Researcher: The surface this antibody Fv covers on YhcF, a GntR-family transcriptional regulator from Bacteroidota, spans loops, strands and a helix.

The target sequence is MMHFENSSQAIYLQIVEYVCEQIIRGEWTEGEKIPSVRELGVALEVNPNTVMRSYEVLKNEQIIFDKRGIGNFVDLEGSERALRYLQKEFTSKALPQVFKTLYLLKMDLEDLKKPFDAFKKKYPTE

The starting Fv is VH: EVQLEESGGGLVTPGGSLRLSCAASGYTKSSSYSSWVRQTPEKRLEWVAFISSESLYKSYPDTVKGRFTISRDDAKNTLYLQMSSLQSEDTAMYYCTRITRKGQWYWGRGTTLTVSS VL: QAVVTQESALTTSPGETVTLTCRSSTGDDVDFYYINWVQEKPDHLFTGLIGATDDRFAGVPVRFSGSLIGGKAALTITGAQTEDEAIYFCALFYNKRTVFGGGTKLTVL

Predicted complex (target, then binder):
């Protein structure tokens, strides 16, 4: 079960990021069928209309596509487009807040190197 | 219409290195990825390298991983395959290919690599 | 690892309808959209025919069609012609890899 953070970002955009993460982690790969709107709604305990809105964003970004009568699939370039989408969201929304925090706390970017290296060792690659 | 032309094949001794090139013409950039495919003397097709349209993802089969590197120069509209530690089983006709988002799959005419003493 | 299986050889006659099949080991082919067909003719000429299961490439004769039949990807040639004698490979694009079948040699007599 997915728990949405108490944040200002709308739930349907959080679902967009969740789907992008499944794709870039390789849980869902190009050409593969992904959960239906209804199935994902059940799995995440959200309104199917919210999932449908998320899937419309993903289709507009060419991260997924719909094959009528069969389902939704990861687009041919889905991993690359999902990564670009998440990069744009991070650099435009999250990164300014990180920079503000570092500045106010009198931290330098170099202070992040060791913690990030430690994080990478715990996070699966491939 | 996309046209692909491979070059750089030839005869190499085992352990040697070679770089293949693939020039594309008639192509305007769109969502497409590129790959190198080889046909062995036994007439089997083997994929050997993949690169996504913006070069964020590359992949290789275990048989060539660590020895082959795919790359692209978008300014020259040219795809490369850098091969090192070549062995006799790398002998094949090498093709570059592109597949577009609309599913069209373009193939070059191939370039021959022979690895022998 | 995914394995793709094709008939090794098929024989048909001019004017007949012939169907070549392709089966992946990853499950029903309906779960994978990017199943492609390529034709090899003499002098190492490879031509893409069908992409995304059923999308015929520009310039490919309409007698070639792609479909799913009984959970297998299929290439159907409706009204085979003598110039259709060739080797036909199917390919599955899976996990940023391409997996080729062994090829089907089609003879037109």
């Amino acid at each position: 079960m997915m728990h949405f953070e108490n944040s200002s970002q709308a739930i349907y955009l959080q679902i967009v990021e969740y789907v992008c993460e499944q794709i870039i982690r390789g849980e869902w790969t190009e050409g593969e069928k992904i959960p239906s709107v209804r199935e994902l709604g059940v799995a995440l305990e959200v309104n199917p209309n919210t999932v449908m809105r998320s899937y419309e964003v993903l289709k507009n970004e060419q991260i997924i596509f719909d094959k009528r009568g069969i389902g939704n699939f990861v687009d041919l370039e889905g991993s690359e487009r999902a990564l670009r989408y998440l990069q744009k969201e991070f650099t435009s929304k999250a990164l300014p807040q990180v920079f503000k925090t570092l500045y106010l706390l009198k931290m330098d970017l170099e202070d992040l190197k060791k913690p990030f290296d430690a994080f990478k060792k715990k996070y699966p690659t491939e | 219409e996309v046209q692909l032309e491979e070059s750089g094949g030839g005869l190499v001794t085992p352990g040697g290195s070679l770089r293949l090139s693939c020039a594309a013409s008639g192509y305007t950039k769109s969502s497409s990825y590129s790959s190198w495919v080889r046909q062995t003397p036994e007439k089997r097709l083997e994929w050997v390298a993949f690169i996504s349209s913006e070069s964020l993802y590359k992949s290789y089969p275990d048989t060539v991983k660590g020895r082959f590197t795919i790359s692209r120069d978008d300014a020259k509209n040219t795809l490369y395959l850098q091969m090192s530690s070549l062995q006799s089983e790398d002998t094949a006709m090498y093709y570059c290919t592109r597949i577009t988002r609309k599913g069209q799959w373009y193939w070059g005419r191939g370039t021959t690599l022979t690895v022998s003493s | 690892q995914a394995v793709v299986t094709q008939e090794s050889a098929l024989t048909t006659s001019p004017g007949e309808t012939v169907t070549l099949t392709c089966r992946s080991s990853t499950g029903d082919d309906v779960d994978f959209y990017y199943i492609n067909w390529v034709q090899e003719k003499p002098d190492h000429l490879f031509t893409g025919l069908i992409g995304a299961t059923d999308d015929r490439f520009a310039g490919v004769p309409v007698r070639f069609s792609g479909s799913l039949i009984g959970g297998k990807a299929a290439l159907t040639i409706t009204g085979a012609q003598t110039e259709d004698e060739a080797i036909y490979f199917c390919a599955l694009f899976y996990n940023k890899r391409t997996v080729f079948g062994g090829g089907t040699k089609l003879t037109v007599l």

Modeller: All structures and outcomes here are predicted, not measured. Binder residues carry HC or LC, for heavy or light chain, and are numbered sequentially along each; unprefixed residues are the target's. HC meets the helix around E80, while LC covers the G31 loop and the strand residues F65 and F73.

Researcher: What happens with HC Y57->D and LC Y33->F?

Modeller: Computed binding drops sharply. In the parent, our best design so far, HC Y57 in CDR-H2 lies against S79, E80 and L83, and LC Y33 in CDR-L1 against G31, F65, K67 and F73. The candidate cannot be placed reliably. Aspartate might repel E80, but the two effects are inseparable.

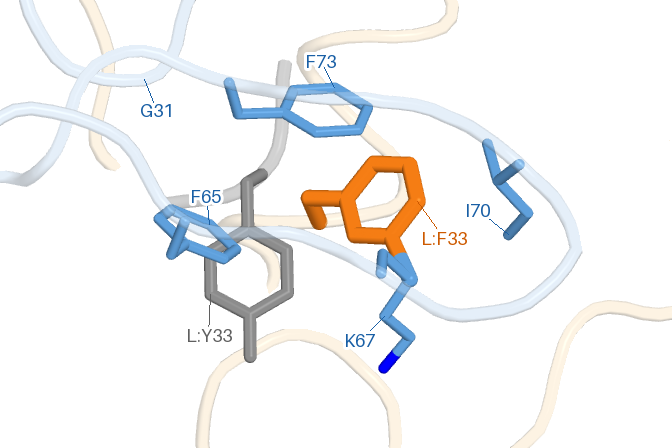
LC Y33->F near G31, F65, K67 and F73, with the old side chain gray, the new one orange and target residues blue. In every panel, a dashed line is a polar contact in that particular model; the description keeps to bonds found in a majority of the models.

Researcher: And HC S52->N, in CDR-H2?

Modeller: It is computed to be strongly unfavorable. The serine hydrogen-bonds to E80, and with asparagine no dependable model emerges. A larger amide may not fit where the short hydroxyl does.

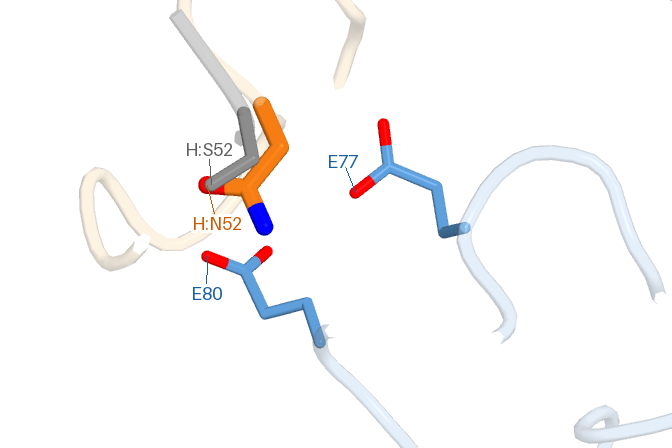
HC S52->N near E77 and E80, overlaid on the parent's pose.

Researcher: What about HC S31->A with LC N95->T?

Modeller: This candidate is predicted to bind far worse. HC S31 in CDR-H1 hydrogen-bonds to R81, and LC N95 in CDR-L3 has a backbone hydrogen bond with T29. Alanine lacks the hydroxyl and threonine could reshape its loop, but the new pose is too uncertain to assign blame.

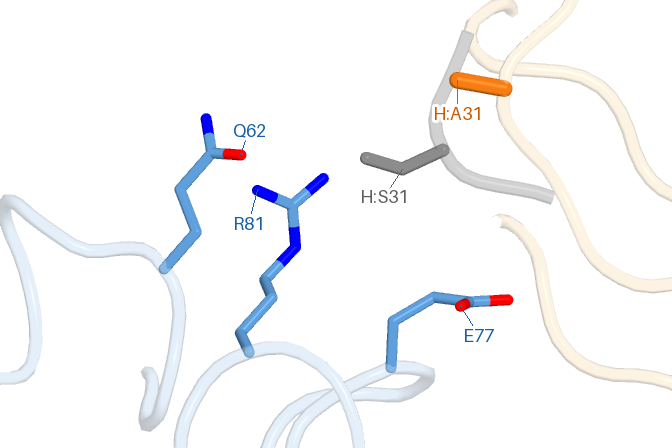
HC S31->A near Q62, E77 and R81, overlaid on the parent's pose.

Researcher: How do HC L56->I and LC D55->E fare?

Modeller: Computed binding goes up, making this the parent. In CDR-H2, isoleucine keeps leucine's contacts with E80 and R84 and adds L83, a natural hydrophobic partner. LC position 55, in CDR-L2, stays off the target. Elsewhere, LC N95 gains a backbone bond to E30, while LC Y33 loses one to G31. The L83 contact may help, though neither mutation appears alone.

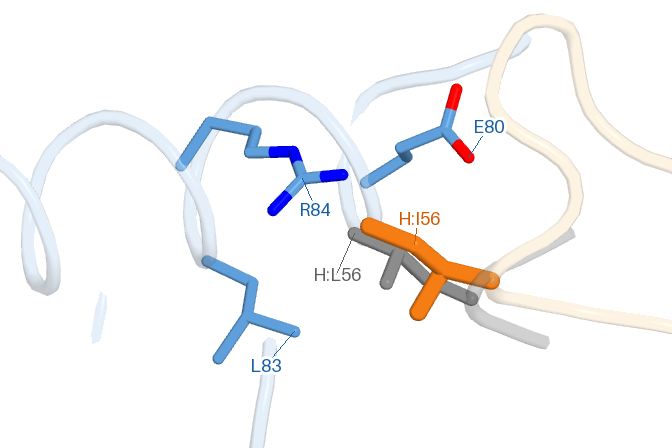
HC L56->I beside E80, L83 and R84.

Researcher: Suppose we combine HC E54->K, HC I56->Y, LC D31->M and LC Y34->N?

Modeller: They are predicted to destabilize the complex severely. HC E54 in CDR-H2 forms a salt bridge with R84, and HC I56 fits against the same helix. In CDR-L1, LC D31 grazes I70 and F73, and LC Y34 covers F65 and L76. No trustworthy pose remains. Lysine facing R84 is one suspect; added bulk on the helix and the lost ring are others.

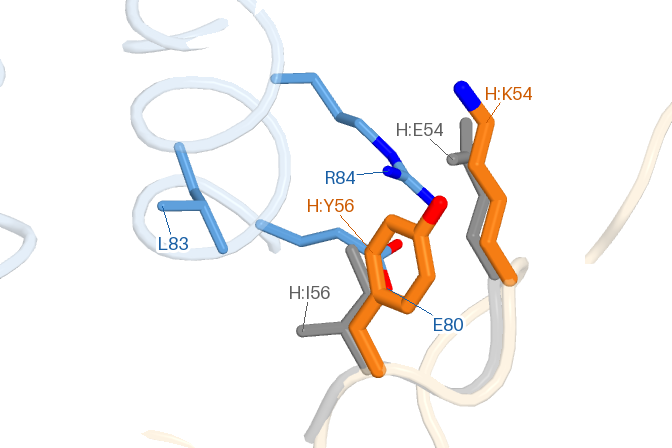
HC E54->K and HC I56->Y near E80, L83 and R84, overlaid on the parent's pose.

Researcher: What of HC I99->M with LC D31->M, LC F32->K and LC Y34->F?

Modeller: The set is computed to be favorable and is carried forward. LC F34 keeps tyrosine's contacts with F65 and L76 and adds G31 and D75, so the hydroxyl seems dispensable on this largely nonpolar patch. LC M31 gives up aspartate's faint contacts, while LC position 32 and HC position 99, in CDR-H3, have no consistent partner before or after. No single mutation can claim the gain.

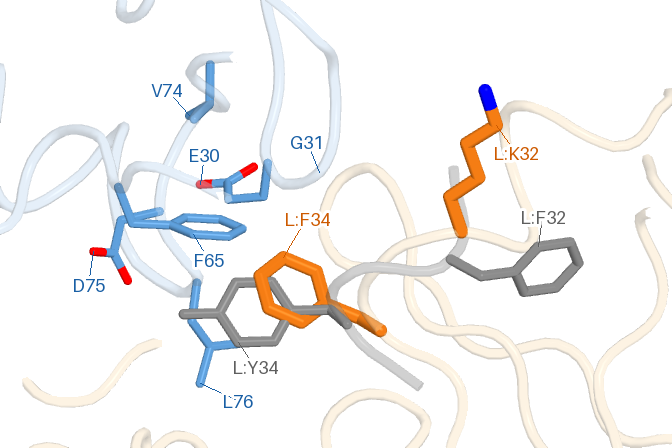
LC Y34->F and LC F32->K, with E30, G31, F65, D75 and L76.

Researcher: And LC Y33->W alone?

Modeller: It is predicted to bind better and becomes the parent. Tyrosine by now only brushes G31 and K67. Tryptophan spreads across F65, K67, I70 and F73 and restores the backbone bond to G31. LC M31 also pairs its backbone with that of K33, and HC M99 reaches L76. The broad indole probably fills this hydrophobic face and steadies the loop.

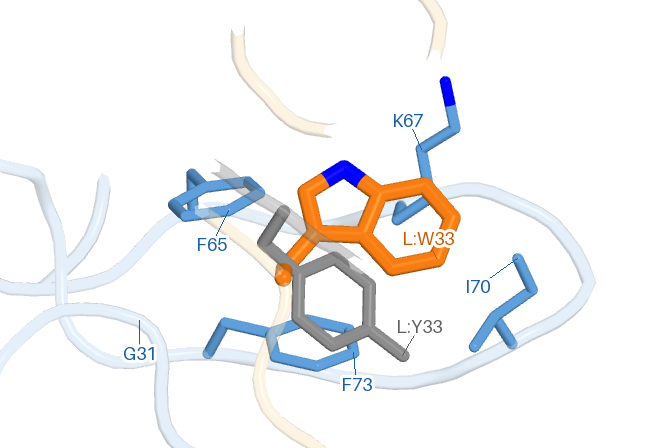
LC Y33->W with G31, F65, K67, I70 and F73.

Researcher: What does HC Y57->Q with LC W33->E do?

Modeller: Computed binding falls steeply. HC Y57 rests on S79 and E80, and LC W33 on the face around F73; with both rings replaced, the binder's position is unresolved. Glutamate could pair with K67, but seems a poor match for the nonpolar residues around it.

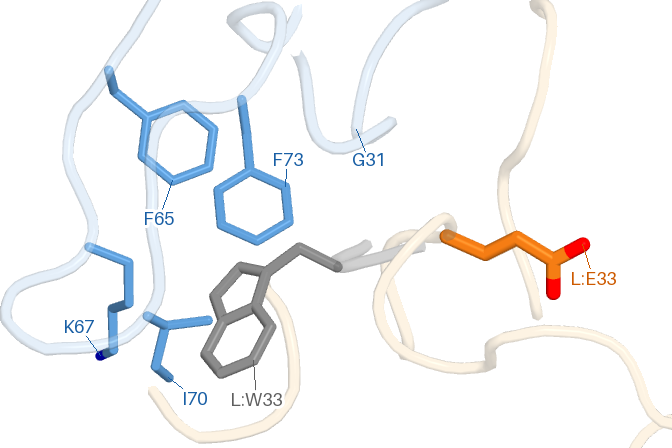
LC W33->E near F65, K67, I70 and F73, overlaid on the parent's pose.

Researcher: How about HC R101->Q and LC M31->Y?

Modeller: The pair is computed to be highly unfavorable. HC R101 in CDR-H3 leans on Q62 and forms a salt bridge with D75; neutral glutamine loses the bridge and only skims the surface. LC Y31 keeps methionine's contact with I70 but loses F73 and the backbone pairing with K33. Either change could matter.

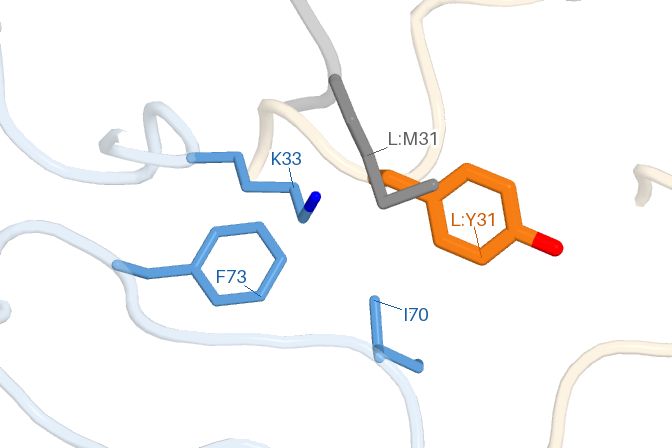
LC M31->Y with K33, I70 and F73.

Researcher: Take HC S32->G, HC R101->P, LC K32->Y and LC K96->R together.

Modeller: That candidate is predicted to bind much worse. Proline gives up HC R101's hold on Q62 and D75, and LC Y32 loses lysine's contact with acidic E32. In CDR-L3, LC R96 preserves the salt bridge to E30 and hydrogen bond to S79. In CDR-H1, HC G32 turns a faint E77 contact into a backbone bond. The lost positive charges are plausible causes, though neither is isolated.

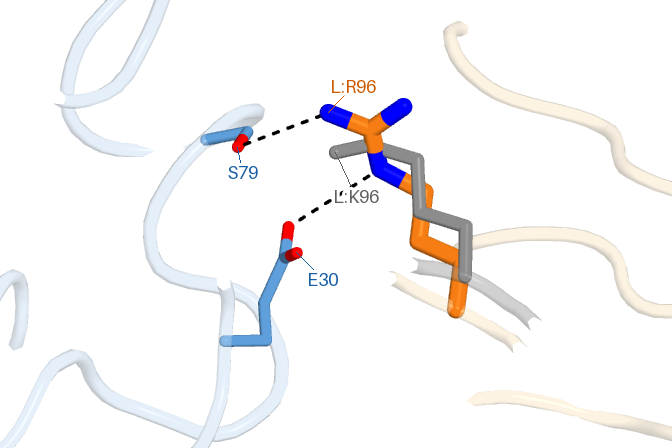
LC K96->R with E30 and S79.

Researcher: What about LC N95->I?

Modeller: It is predicted to destabilize the complex greatly. Asparagine sits against T29, whereas the isoleucine candidate has no credible placement. That modest contact hardly explains the loss. Both isoleucine and the earlier threonine branch near the backbone, which may disturb this turn.

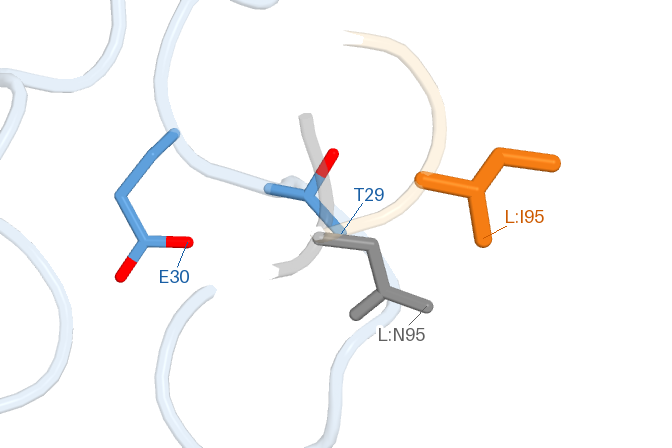
LC N95->I near T29 and E30.

Researcher: And HC Y57->N?

Modeller: Computed binding goes down a long way. Tyrosine lies along S79 and E80, and asparagine leaves the pose in doubt. Together with the aspartate and glutamine candidates, this suggests that smaller polar groups cannot replace the ring against the helix.

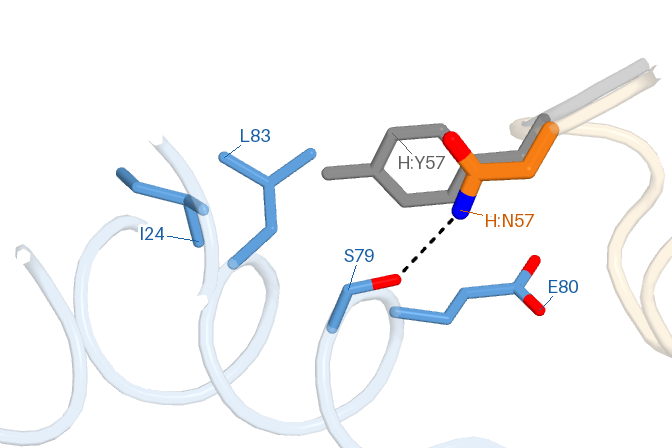
HC Y57->N near S79, E80 and L83.

Researcher: What follows from LC W33->Q with LC F34->V?

Modeller: They are computed to be very unfavorable. Glutamine only grazes G31 and F73, giving up tryptophan's broad coverage. Valine keeps G31, F65 and L76 but no longer reaches E30 or D75. The pairing of LC M31 with K33 also disappears, so smaller side chains may leave the loop poorly seated.

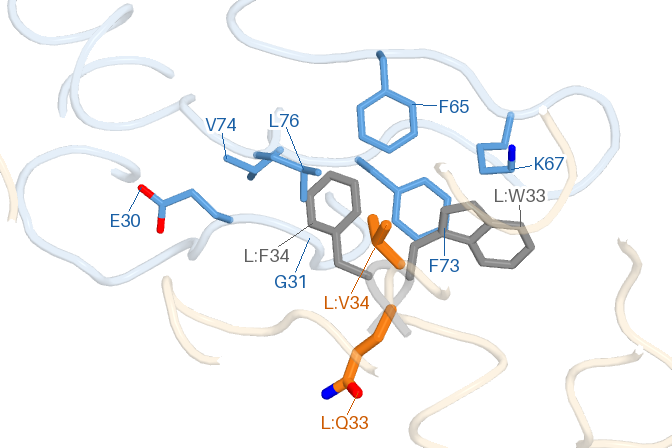
LC F34->V and LC W33->Q with G31, F65, F73 and L76.

Researcher: And LC W33->N by itself?

Modeller: It is predicted to bind far worse. Asparagine has only glancing contact with G31 and E32, leaving the face tryptophan covered, and LC M31 again lets go of K33. New HC backbone bonds to E77 and E80 do not compensate, which supports the ring's role as an anchor.

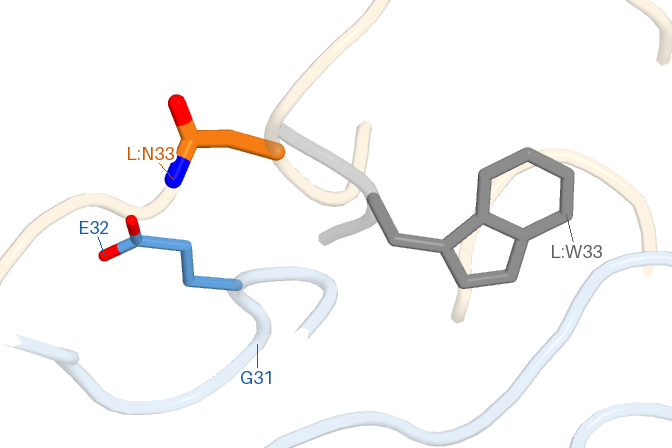
LC W33->N near G31 and E32, with the parent overlaid on the new pose.

Researcher: What about HC Y33->G with HC S53->F?

Modeller: Computed binding goes down markedly. In CDR-H1, glycine trades tyrosine's packing on L76 for a backbone bond to E77. In CDR-H2, phenylalanine keeps the backbone bonds to E77 and E80 but loses serine's hydroxyl bonds to them, setting a nonpolar ring against E77. Both changes look costly, though their shares are unknown.

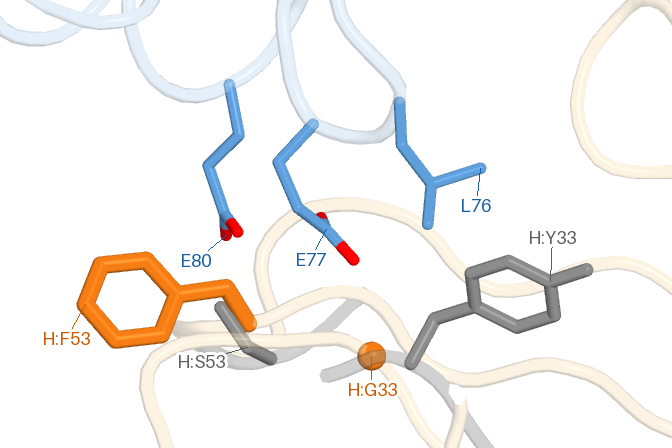
HC S53->F and HC Y33->G with L76, E77 and E80.

Researcher: Which design comes out best overall?

Modeller: The one carrying HC L56->I and I99->M with LC D31->M, F32->K, Y33->W, Y34->F and D55->E. It is predicted to bind far better than the start, with a confidently modelled interface.

Its sequence is VH: EVQLEESGGGLVTPGGSLRLSCAASGYTKSSSYSSWVRQTPEKRLEWVAFISSESIYKSYPDTVKGRFTISRDDAKNTLYLQMSSLQSEDTAMYYCTRMTRKGQWYWGRGTTLTVSS VL: QAVVTQESALTTSPGETVTLTCRSSTGDDVMKWFINWVQEKPDHLFTGLIGATDERFAGVPVRFSGSLIGGKAALTITGAQTEDEAIYFCALFYNKRTVFGGGTKLTVL

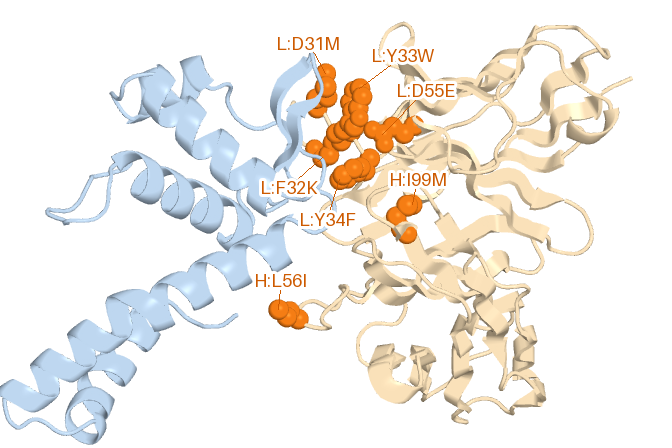
The final complex, with the target pale blue, the binder pale orange and side chains that differ from the start as orange spheres.

Researcher: What does this target want from a binder?

Modeller: The predictions favor tryptophan at LC 33 over F65, I70 and F73, tyrosine at HC 57 along the helix, small serine at HC 52 by E80, and asparagine at LC 95 by T29. Single mutations support each of these.

With less certainty, they favor phenylalanine at LC 34 and tyrosine at HC 33 over L76, isoleucine at HC 56 by L83, and serine at HC 53 for E77 and E80. Opposite charges complete the modelled interface: HC R101 with D75, HC E54 with R84 and LC K96 with E30. The predictions argue against replacing the anchoring rings with smaller polar residues, crowding the serines, branching at LC 95, or removing those charges.